# A nanobody against a DUF3303 domain-containing protein

The starting design was a 122-residue nanobody (VHH) for which no reliable position on the target could be predicted. The target was a DUF3303 domain-containing protein from Nitrososphaerota, and the sequence used may be one domain of it. None of these binders was made or assayed, so structures and outcomes alike were computed.

Target sequence: MEEINREPFVLVSVFKEDAKPEEIATAMPALSLIIDEWHNSGKMIWSGPFNDNKTSMSVIEATKSEAEEFYTKYNSTAEQFLSTYMYKWDAMPFLSLIGNKINQATLQITPEQQ

Starting nanobody: ELQLVESGGGLVQAGGSLTVSCAASGRTLSSYNMAWSRQAPGKERELVAGIIWFGIAIYADTVKGRFTISRDNAKNTLYLQMNSLKPEDTAMYYCAANNRLFFDSVSDFDYWGQGTQVTVSG

In silico complex, binder last:
Amino acid sequence: MEEINREPFVLVSVFKEDAKPEEIATAMPALSLIIDEWHNSGKMIWSGPFNDNKTSMSVIEATKSEAEEFYTKYNSTAEQFLSTYMYKWDAMPFLSLIGNKINQATLQITPEQQ
Amino acid sequence: ELQLVESGGGLVQAGGSLTVSCAASGRTLSSYNMAWSRQAPGKERELVAGIIWFGIAIYADTVKGRFTISRDNAKNTLYLQMNSLKPEDTAMYYCAANNRLFFDSVSDFDYWGQGTQVTVSG
Repeated sequence: MEEINREPFVLVSVFKEDAKPEEIATAMPALSLIIDEWHNSGKMIWSGPFNDNKTSMSVIEATKSEAEEFYTKYNSTAEQFLSTYMYKWDAMPFLSLIGNKINQATLQITPEQQ
Repeated sequence: ELQLVESGGGLVQAGGSLTVSCAASGRTLSSYNMAWSRQAPGKERELVAGIIWFGIAIYADTVKGRFTISRDNAKNTLYLQMNSLKPEDTAMYYCAANNRLFFDSVSDFDYWGQGTQVTVSG
């Protein structure tokens, strides 16, 4: 029986000052596909923009090699207009809304039990 | 829940200008991708203009240079300024939103208004 070593990783993307709408429009189909693939596989946990109109964050749960593959594909597609950074997130849960929802789901209903 | 209501449609002569508006309620628009789409009778809906959540506008080639999309976060309202209108621009114009990072087509949008009719004569 193989041990599962999936971990949380955080990708932070910041739009570059010189980002051009045409470059973004050209890359959007490929970026959308990359995101959808990870969402449909259940590896994309949270994703969304910050309120600074410049920064976005995605939280993924994957093995280290899967996360590196995702980063490489995403970054190579978007590097002309996004600066993207990936971090392993050794998160400590607090009394937060997100932390509370995750704990409740674990105790009552395990997500993805199919 | 986010609700979108379009207004400002009407009849305009070819070469004229018109601005349509989309008032949002229930949620603040600042973190959403927003778009205008249009549908002529018997045709599929098509994206016309969009603002990605970080503020950059994107346009369909058929309207580039003539249409300007803008967003007023204080009023929670999206605008489409349409200049140099052509009879081909006649359509029902719909406001749309999603909270995804990116969008490509109308199928990526989850929130829609009821539409406002724009008719270009002449």

Residues are numbered sequentially along each chain, not by an antibody scheme. Each variant was built on the best design up to that point, called the template, and its substitutions were carried forward only where stated.

## CDR1, CDR2 and the target loop around Asn53

With threonine in place of Ser31 in CDR1, predicted binding improved greatly. The nanobody now took up a defined position, with its Thr31 resting against target Asn51. Threonine keeps the hydroxyl of serine and adds a methyl group, which may have supplied packing surface and restrained the loop, although one small contact hardly explained so large a change. This variant became the template.

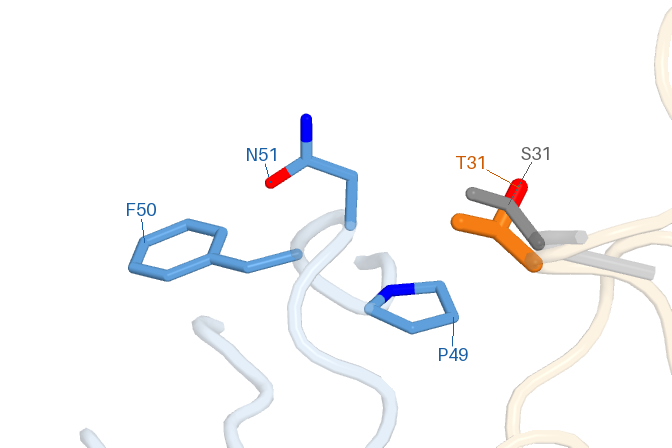
Threonine in place of Ser31 beside target Pro49, Phe50 and Asn51, with the old side chain gray, the new one orange and target residues blue. These views use one predicted model apiece and draw its polar contacts as dashes; the description keeps to bonds found in a majority of the models.

Isoleucine in place of Trp53 and asparagine in place of Phe54, both in CDR2, amounted to a probable large impairment. In the template, Trp53 had lain against target Pro49 and the stretch from Asn53 to Ser56, making a backbone hydrogen bond to target Asn53. Binder Phe54 had met target Phe15, Ile24 and Phe81. With both rings gone the nanobody could not be placed reliably, and the two losses could not be weighed separately.

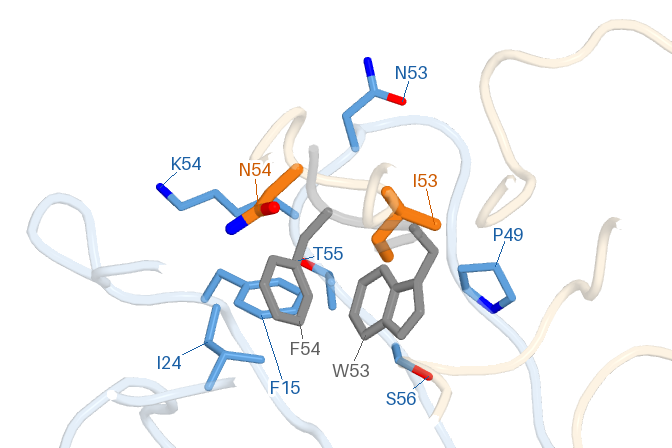
Isoleucine in place of Trp53 and asparagine in place of Phe54, with target Phe15, Ile24, Pro49 and Asn53 to Ser56.

Introduced into CDR2, glutamine in place of Phe54 and leucine in place of Ile58 gave an improved predicted affinity. Gln54 kept only the contact with target Phe15, while Leu58 exchanged target Ala25 for Pro21 and Met28.

Their neighbors rearranged as well. Binder Ile52 moved from target Met28 to Phe15 and Ile24, and binder Trp53 reached Phe15, whereas binder Ile56 and Phe102 lost target Phe15 and Tyr74, respectively. A ring at position 54 thus appeared dispensable, and the gain may have come from the loop settling differently. Both substitutions entered the template.

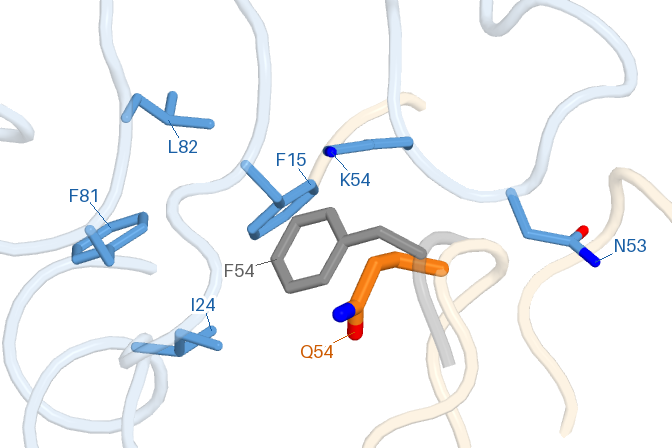
Glutamine in place of Phe54, with target Phe15, Ile24, Phe81 and Leu82.

## CDR3 and the target helix from Met28 to Asp36

With glycine in place of Leu101 and arginine in place of Phe103 in CDR3, modelled binding suffered severely. Leu101 had fitted against target Ile35, Gly48, Pro49 and Ser56, and Phe103 against target Met28. The variant had no dependable placement. Glycine removes a side chain and loosens the backbone, while arginine brings a charge to a nonpolar contact, so either could have been responsible.

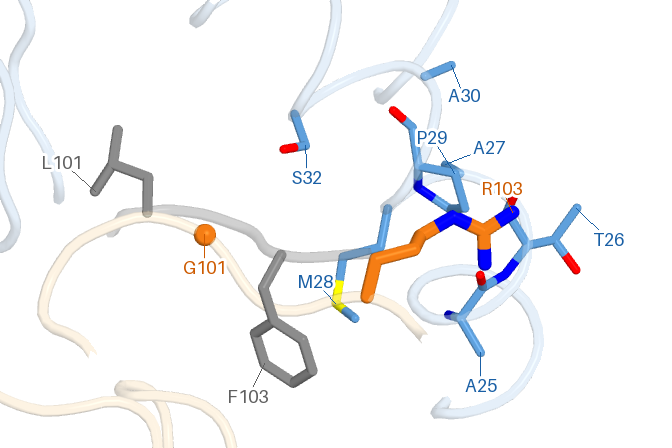
Glycine in place of Leu101 and arginine in place of Phe103, laid onto the template's pose, with target Ala25 to Ala30 and Ser32.

Aspartate in place of Gln54 in CDR2, together with arginine in place of Asp104 in CDR3, was a probable major setback. Arg104 kept the old contact with target Pro29 and added packing on Ser32 and Leu33, a hydrogen bond to Ser32 and a salt bridge with Asp36. Binder Asp54 still touched target Phe15, but binder Ile52 no longer did. A carboxylate beside that ring may have been costly, though this pair could not establish it. Extra polar contacts did not guarantee a better design.

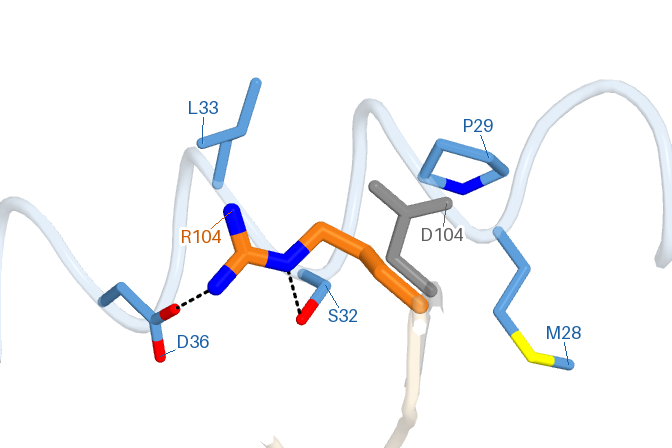
Arginine in place of Asp104, with target Pro29, Ser32, Leu33 and Asp36.

Placed in CDR3, histidine in place of Leu101 and tyrosine in place of Phe102 left the computed affinity badly compromised. Leu101 had occupied the patch by target Ile35, and Phe102 had met target Phe15, Met28, Leu31, Ser32 and Phe81. No trustworthy complex was obtained afterward. Both substitutions added polar atoms to largely nonpolar contacts, where they may have lacked hydrogen-bond partners.

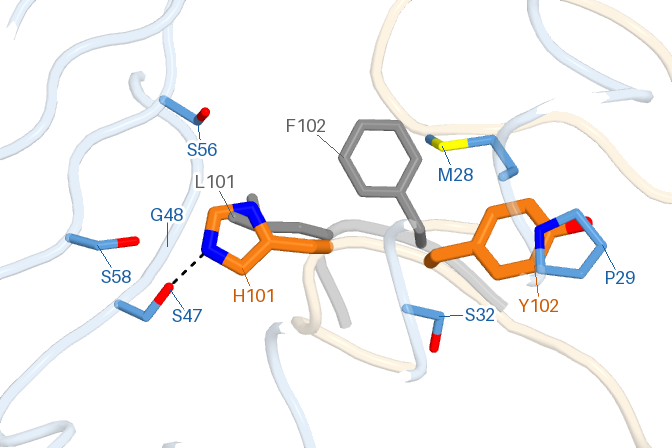
Histidine in place of Leu101 and tyrosine in place of Phe102, with target Met28, Ser32, Gly48 and Ser56.

With proline in place of Asp108, later in CDR3, predicted binding suffered. The aspartate had only grazed target Ser32, and the proline made no lasting contact, but binder Leu101 lost its hold on target Ser56. Because proline restricts the backbone, the effect may have travelled through the shape of the loop.

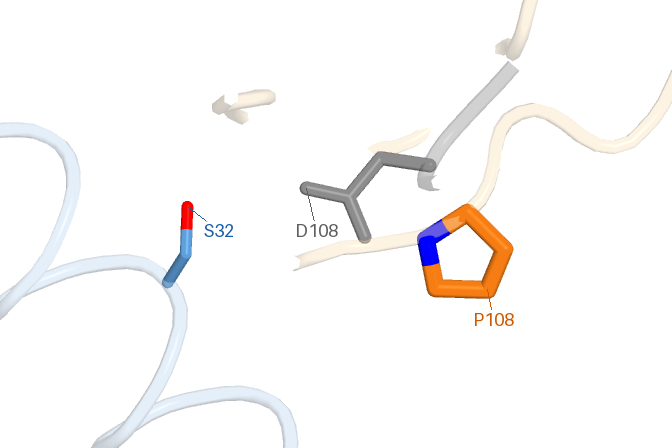
Proline in place of Asp108, with target Ser32.

Serine in place of Thr31 in CDR1 and tyrosine in place of Leu101 in CDR3 made for a probable severe impairment. Thr31 had rested on target Asn51 and Leu101 on the target's Ile35 patch, and without them the nanobody's position became uncertain. Tyrosine may have been too bulky for that patch, but the return to serine also undid the earlier gain and could have sufficed alone.

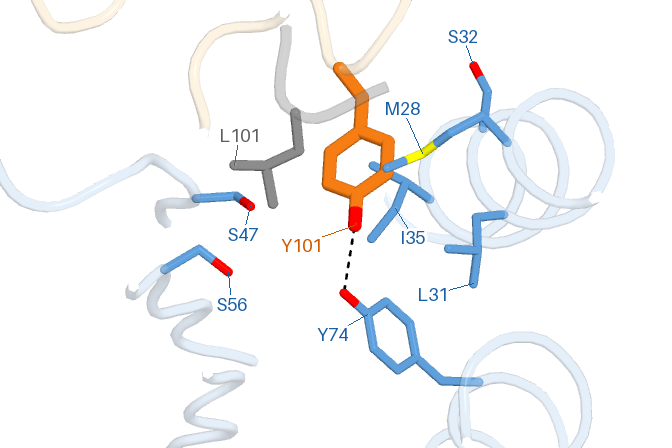
Tyrosine in place of Leu101, with target Leu31, Ile35, Ser47, Ser56 and Tyr74.

## The loops around target Phe15 and Asn51

Introduced together, leucine in place of Tyr32 in CDR1 and alanine in place of Gln54 in CDR2 gave a better expected affinity. Neither residue at binder position 32 touched the target consistently. Ala54 preserved the contact with target Phe15 using only a methyl group, and binder Ile56 regained that ring. The smaller side chain may have let CDR2 sit more snugly, though an indirect contribution from Leu32 was also possible. The template took on both substitutions.

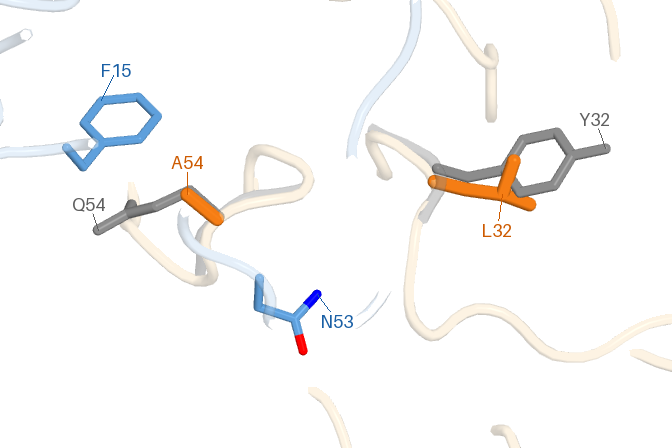
Alanine in place of Gln54 and leucine in place of Tyr32, with target Phe15 and Asn53.

With serine in place of Thr31 and proline in place of Ala54, computed binding fell sharply. The template's contacts at these positions, with target Asn51 and Phe15 respectively, gave way to an unsettled complex. Proline may have distorted the CDR2 turn, but no design carrying Ser31 had been placed with confidence, so the proline could not be judged separately.

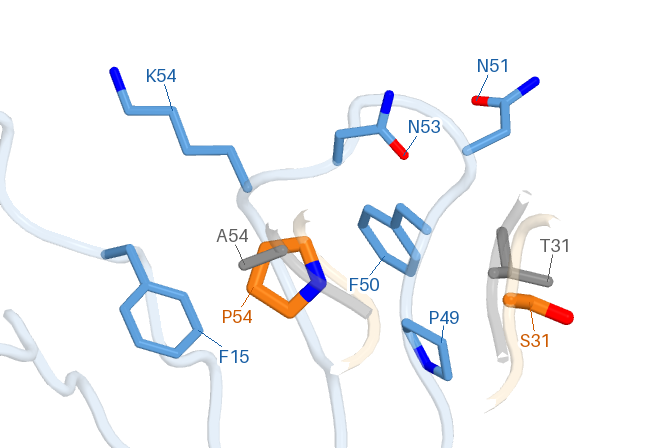
Proline in place of Ala54 and serine in place of Thr31, with target Phe15, Pro49, Asn51 and Asn53.

Leucine in place of Ile52 in CDR2 was a probable impairment. The side chain left target Phe15 for Met28, while binder Phe102 picked up target Phe15 and lost Ser32. Leucine and isoleucine share their size and nonpolar character, so the position of the branch seemed to matter, perhaps by deciding how CDR2 and CDR3 divided this surface.

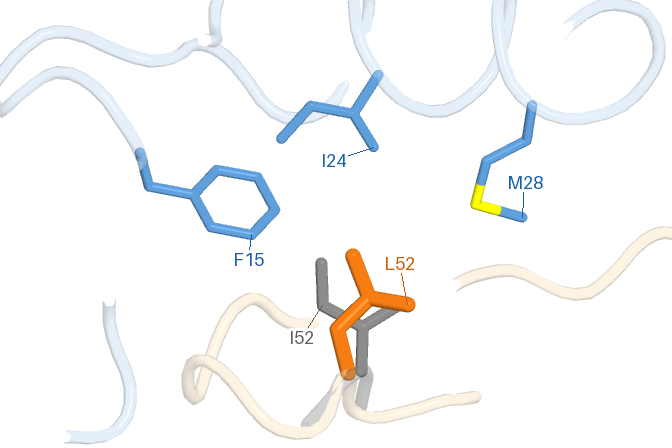
Leucine in place of Ile52, with target Phe15, Ile24 and Met28.

## Target Asp36 and the Pro49 to Ser56 segment

Built into the template, glutamine in place of Trp53 in CDR2 and lysine in place of Arg100 in CDR3 gave a much weaker predicted affinity. Trp53 had spanned target Phe15, Pro49 and Asn53 to Ser56, and Arg100 had formed a salt bridge with target Asp36. The variant found no convincing position. Lysine keeps the positive charge, whereas glutamine cannot reproduce the broad face of an indole, which made the lost tryptophan a plausible but unproven cause.

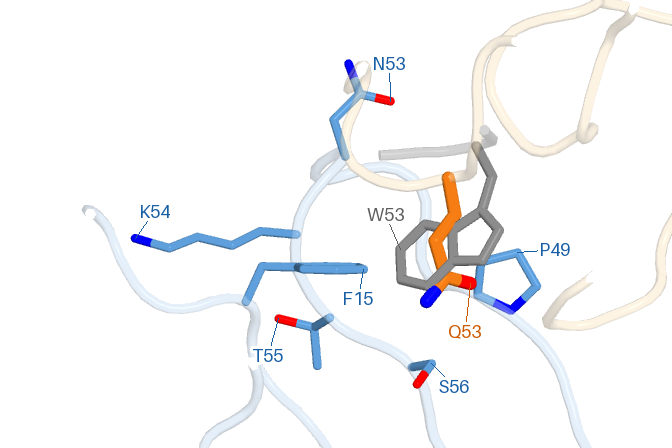
Glutamine in place of Trp53, with target Phe15, Pro49 and Asn53 to Ser56.

With threonine in place of Ser30 in CDR1 and glutamate in place of Arg100, modelled binding weakened. Thr30 retained the backbone hydrogen bond to target Asn53. Glu100 replaced the salt bridge with a negative charge close to target Asp36. Repulsion between the carboxylates was the natural reading, although the glutamate was never tried alone.

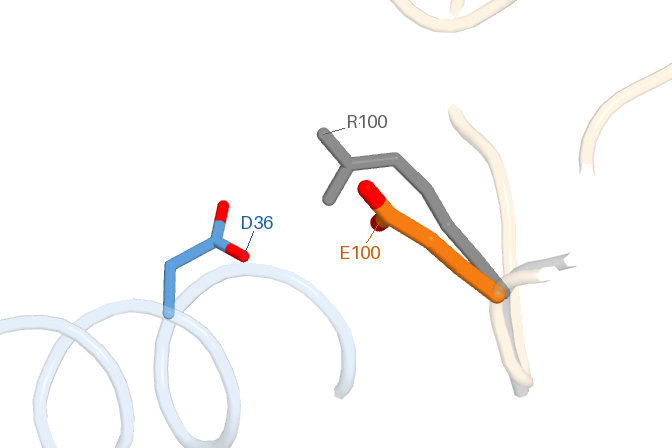
Glutamate in place of Arg100, with target Asp36.

## The nonpolar surface around target Met28

Proline in place of Trp53 and tyrosine in place of Phe102 brought a probable heavy loss. Trp53 had provided broad packing and the backbone hydrogen bond to target Asn53, while Phe102 in this template had met target Met28, Leu31, Ser32 and Leu82. The variant could not be positioned with any assurance. The missing indole, a stiffer CDR2 backbone and the added hydroxyl could each have contributed.

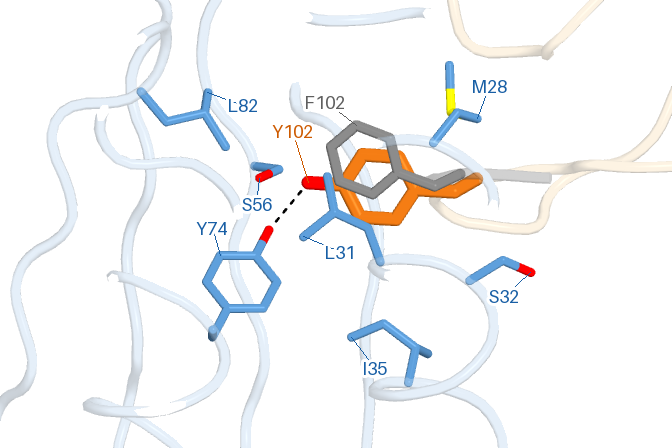
Tyrosine in place of Phe102, with target Met28, Leu31, Ser32, Tyr74 and Leu82.

Introduced into the binder, histidine in place of Ala54 and valine in place of Phe102 gave a greatly reduced computed affinity. His54 still touched target Phe15, and Val102 kept target Met28, Leu31 and Ser32 but fell short of Leu82. Binder Ile56 lost target Phe15, and binder Leu101 lost target Ser56. Valine may have underfilled its site, histidine may have displaced its neighbor, or both.

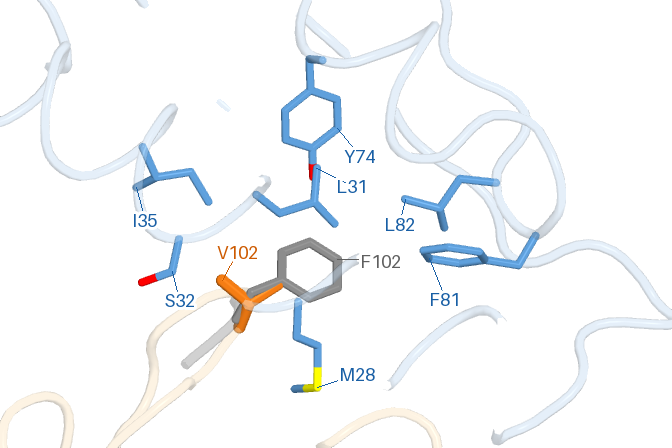
Valine in place of Phe102, with target Met28, Leu31, Ser32, Phe81 and Leu82.

With valine in place of Phe103 as the only substitution, predicted binding declined. The ring had leaned on target Met28, which valine scarcely reached. Elsewhere in CDR3, Leu101 lost target Ile35 and Phe102 gained target Tyr74. A large side chain at position 103 appeared to help both by covering the methionine and by seating the loop.

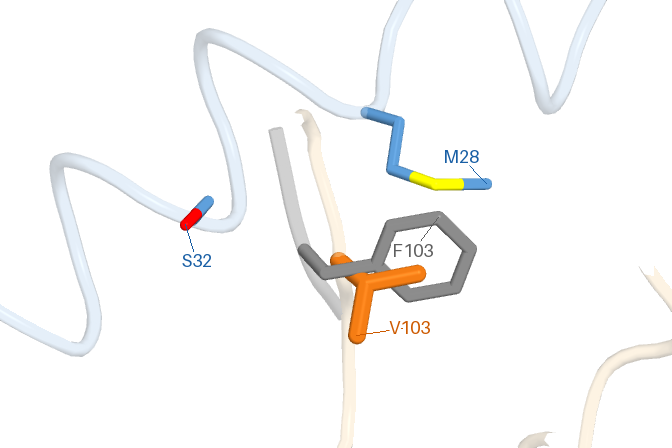
Valine in place of Phe103, with target Met28 and Ser32.

Methionine in place of Ile56 in CDR2 and tryptophan in place of Phe103 in CDR3 were a probable wash. Met56 kept target Phe15 and Ile24 but not Pro21, Trp103 stayed on target Met28, and binder Leu58 gained target Ala25. Both positions seemed to accept another large nonpolar residue, unless opposing effects cancelled. The template was left unchanged.

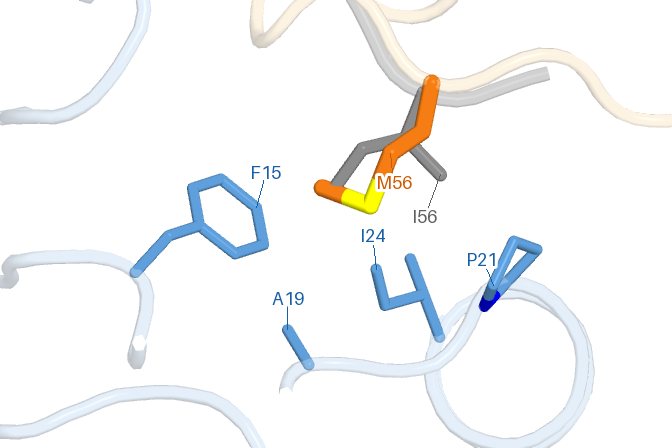
Methionine in place of Ile56, with target Phe15, Ala19, Pro21 and Ile24.

Made together, threonine in place of Leu58 in CDR2 and serine in place of Leu101 in CDR3 left the expected affinity severely compromised. Thr58 touched target Ala25 instead of Pro21 and Met28, and Ser101 merely brushed target Ile35 and Ser47. Binder Ser30 and Trp53 both lost their backbone hydrogen bonds to target Asn53, and binder Phe102 traded target Ser32 for Phe15. Replacing two leucines with small polar residues apparently unsettled all three loops.

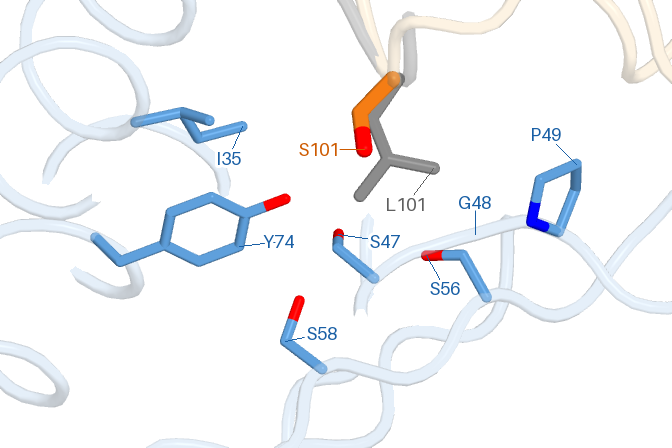
Serine in place of Leu101, with target Ile35, Ser47, Gly48, Pro49 and Ser56.

With valine in place of Trp53 and tyrosine in place of Phe102, predicted binding suffered greatly, and no credible arrangement of the complex emerged. Valine was presumably too small to stretch from target Phe15 to the Asn53 loop as tryptophan had. Tyrosine added a hydroxyl to a ring that had sat among target Met28, Leu31, Ser32 and Leu82. Every variant with Tyr102 fared badly, but each carried a second substitution, so its own cost remained unknown.

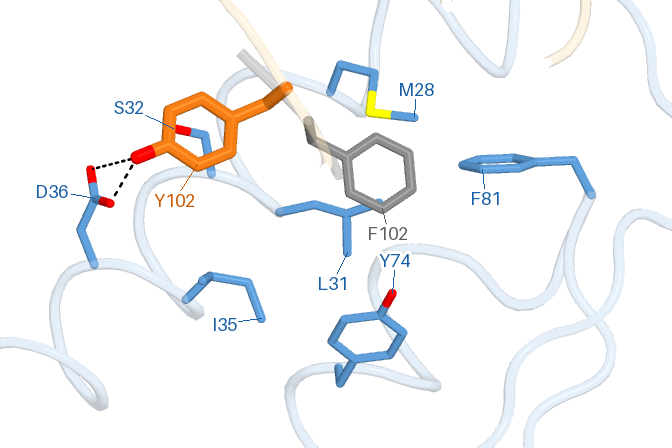
Tyrosine in place of Phe102, with target Met28, Leu31, Ser32, Ile35, Tyr74 and Phe81.

## The whole interface

The best design overall carried threonine in place of Ser31, leucine in place of Tyr32, alanine in place of Phe54 and leucine in place of Ile58. Its predicted binding was far better than that of the starting design, and its interface was modelled with confidence.

Final nanobody: ELQLVESGGGLVQAGGSLTVSCAASGRTLSTLNMAWSRQAPGKERELVAGIIWAGIALYADTVKGRFTISRDNAKNTLYLQMNSLKPEDTAMYYCAANNRLFFDSVSDFDYWGQGTQVTVSG

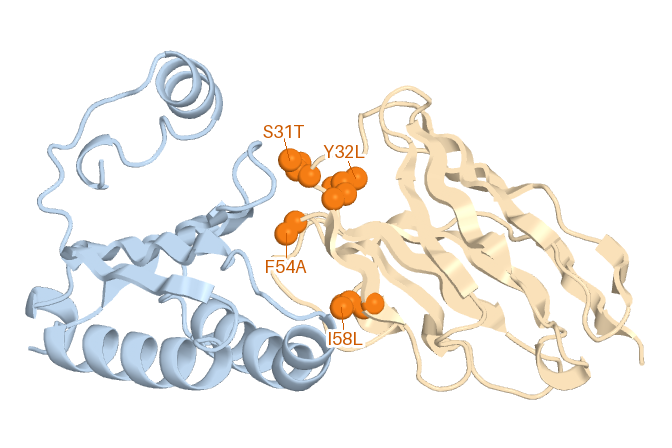
The whole final complex, with the target pale blue, the binder pale orange and the side chains that differ from the start as orange spheres.

The predictions favored a mostly nonpolar interface carried by CDR2 and CDR3, supported in CDR1 by Thr31 against target Asn51, the clearest single gain. In CDR2 they favored tryptophan at position 53, lying between target Phe15 and the Asn53 loop, with isoleucine at 52 and a small alanine at 54 on target Phe15. Isoleucine or methionine suited binder position 56, and leucine at 58 covered target Pro21 and Met28. In CDR3 they favored arginine at 100 opposite target Asp36, leucine at 101 by target Ile35, phenylalanine at 102, and a large aromatic residue at 103 over target Met28.

The single substitutions that the predictions disfavored were serine at binder position 31, leucine at 52, valine at 103 and proline at 108. On the less direct evidence of paired substitutions, they also argued against removing binder Trp53, shrinking Leu101 or Phe102 or making them polar, and setting an acidic side chain beside target Asp36 or Phe15.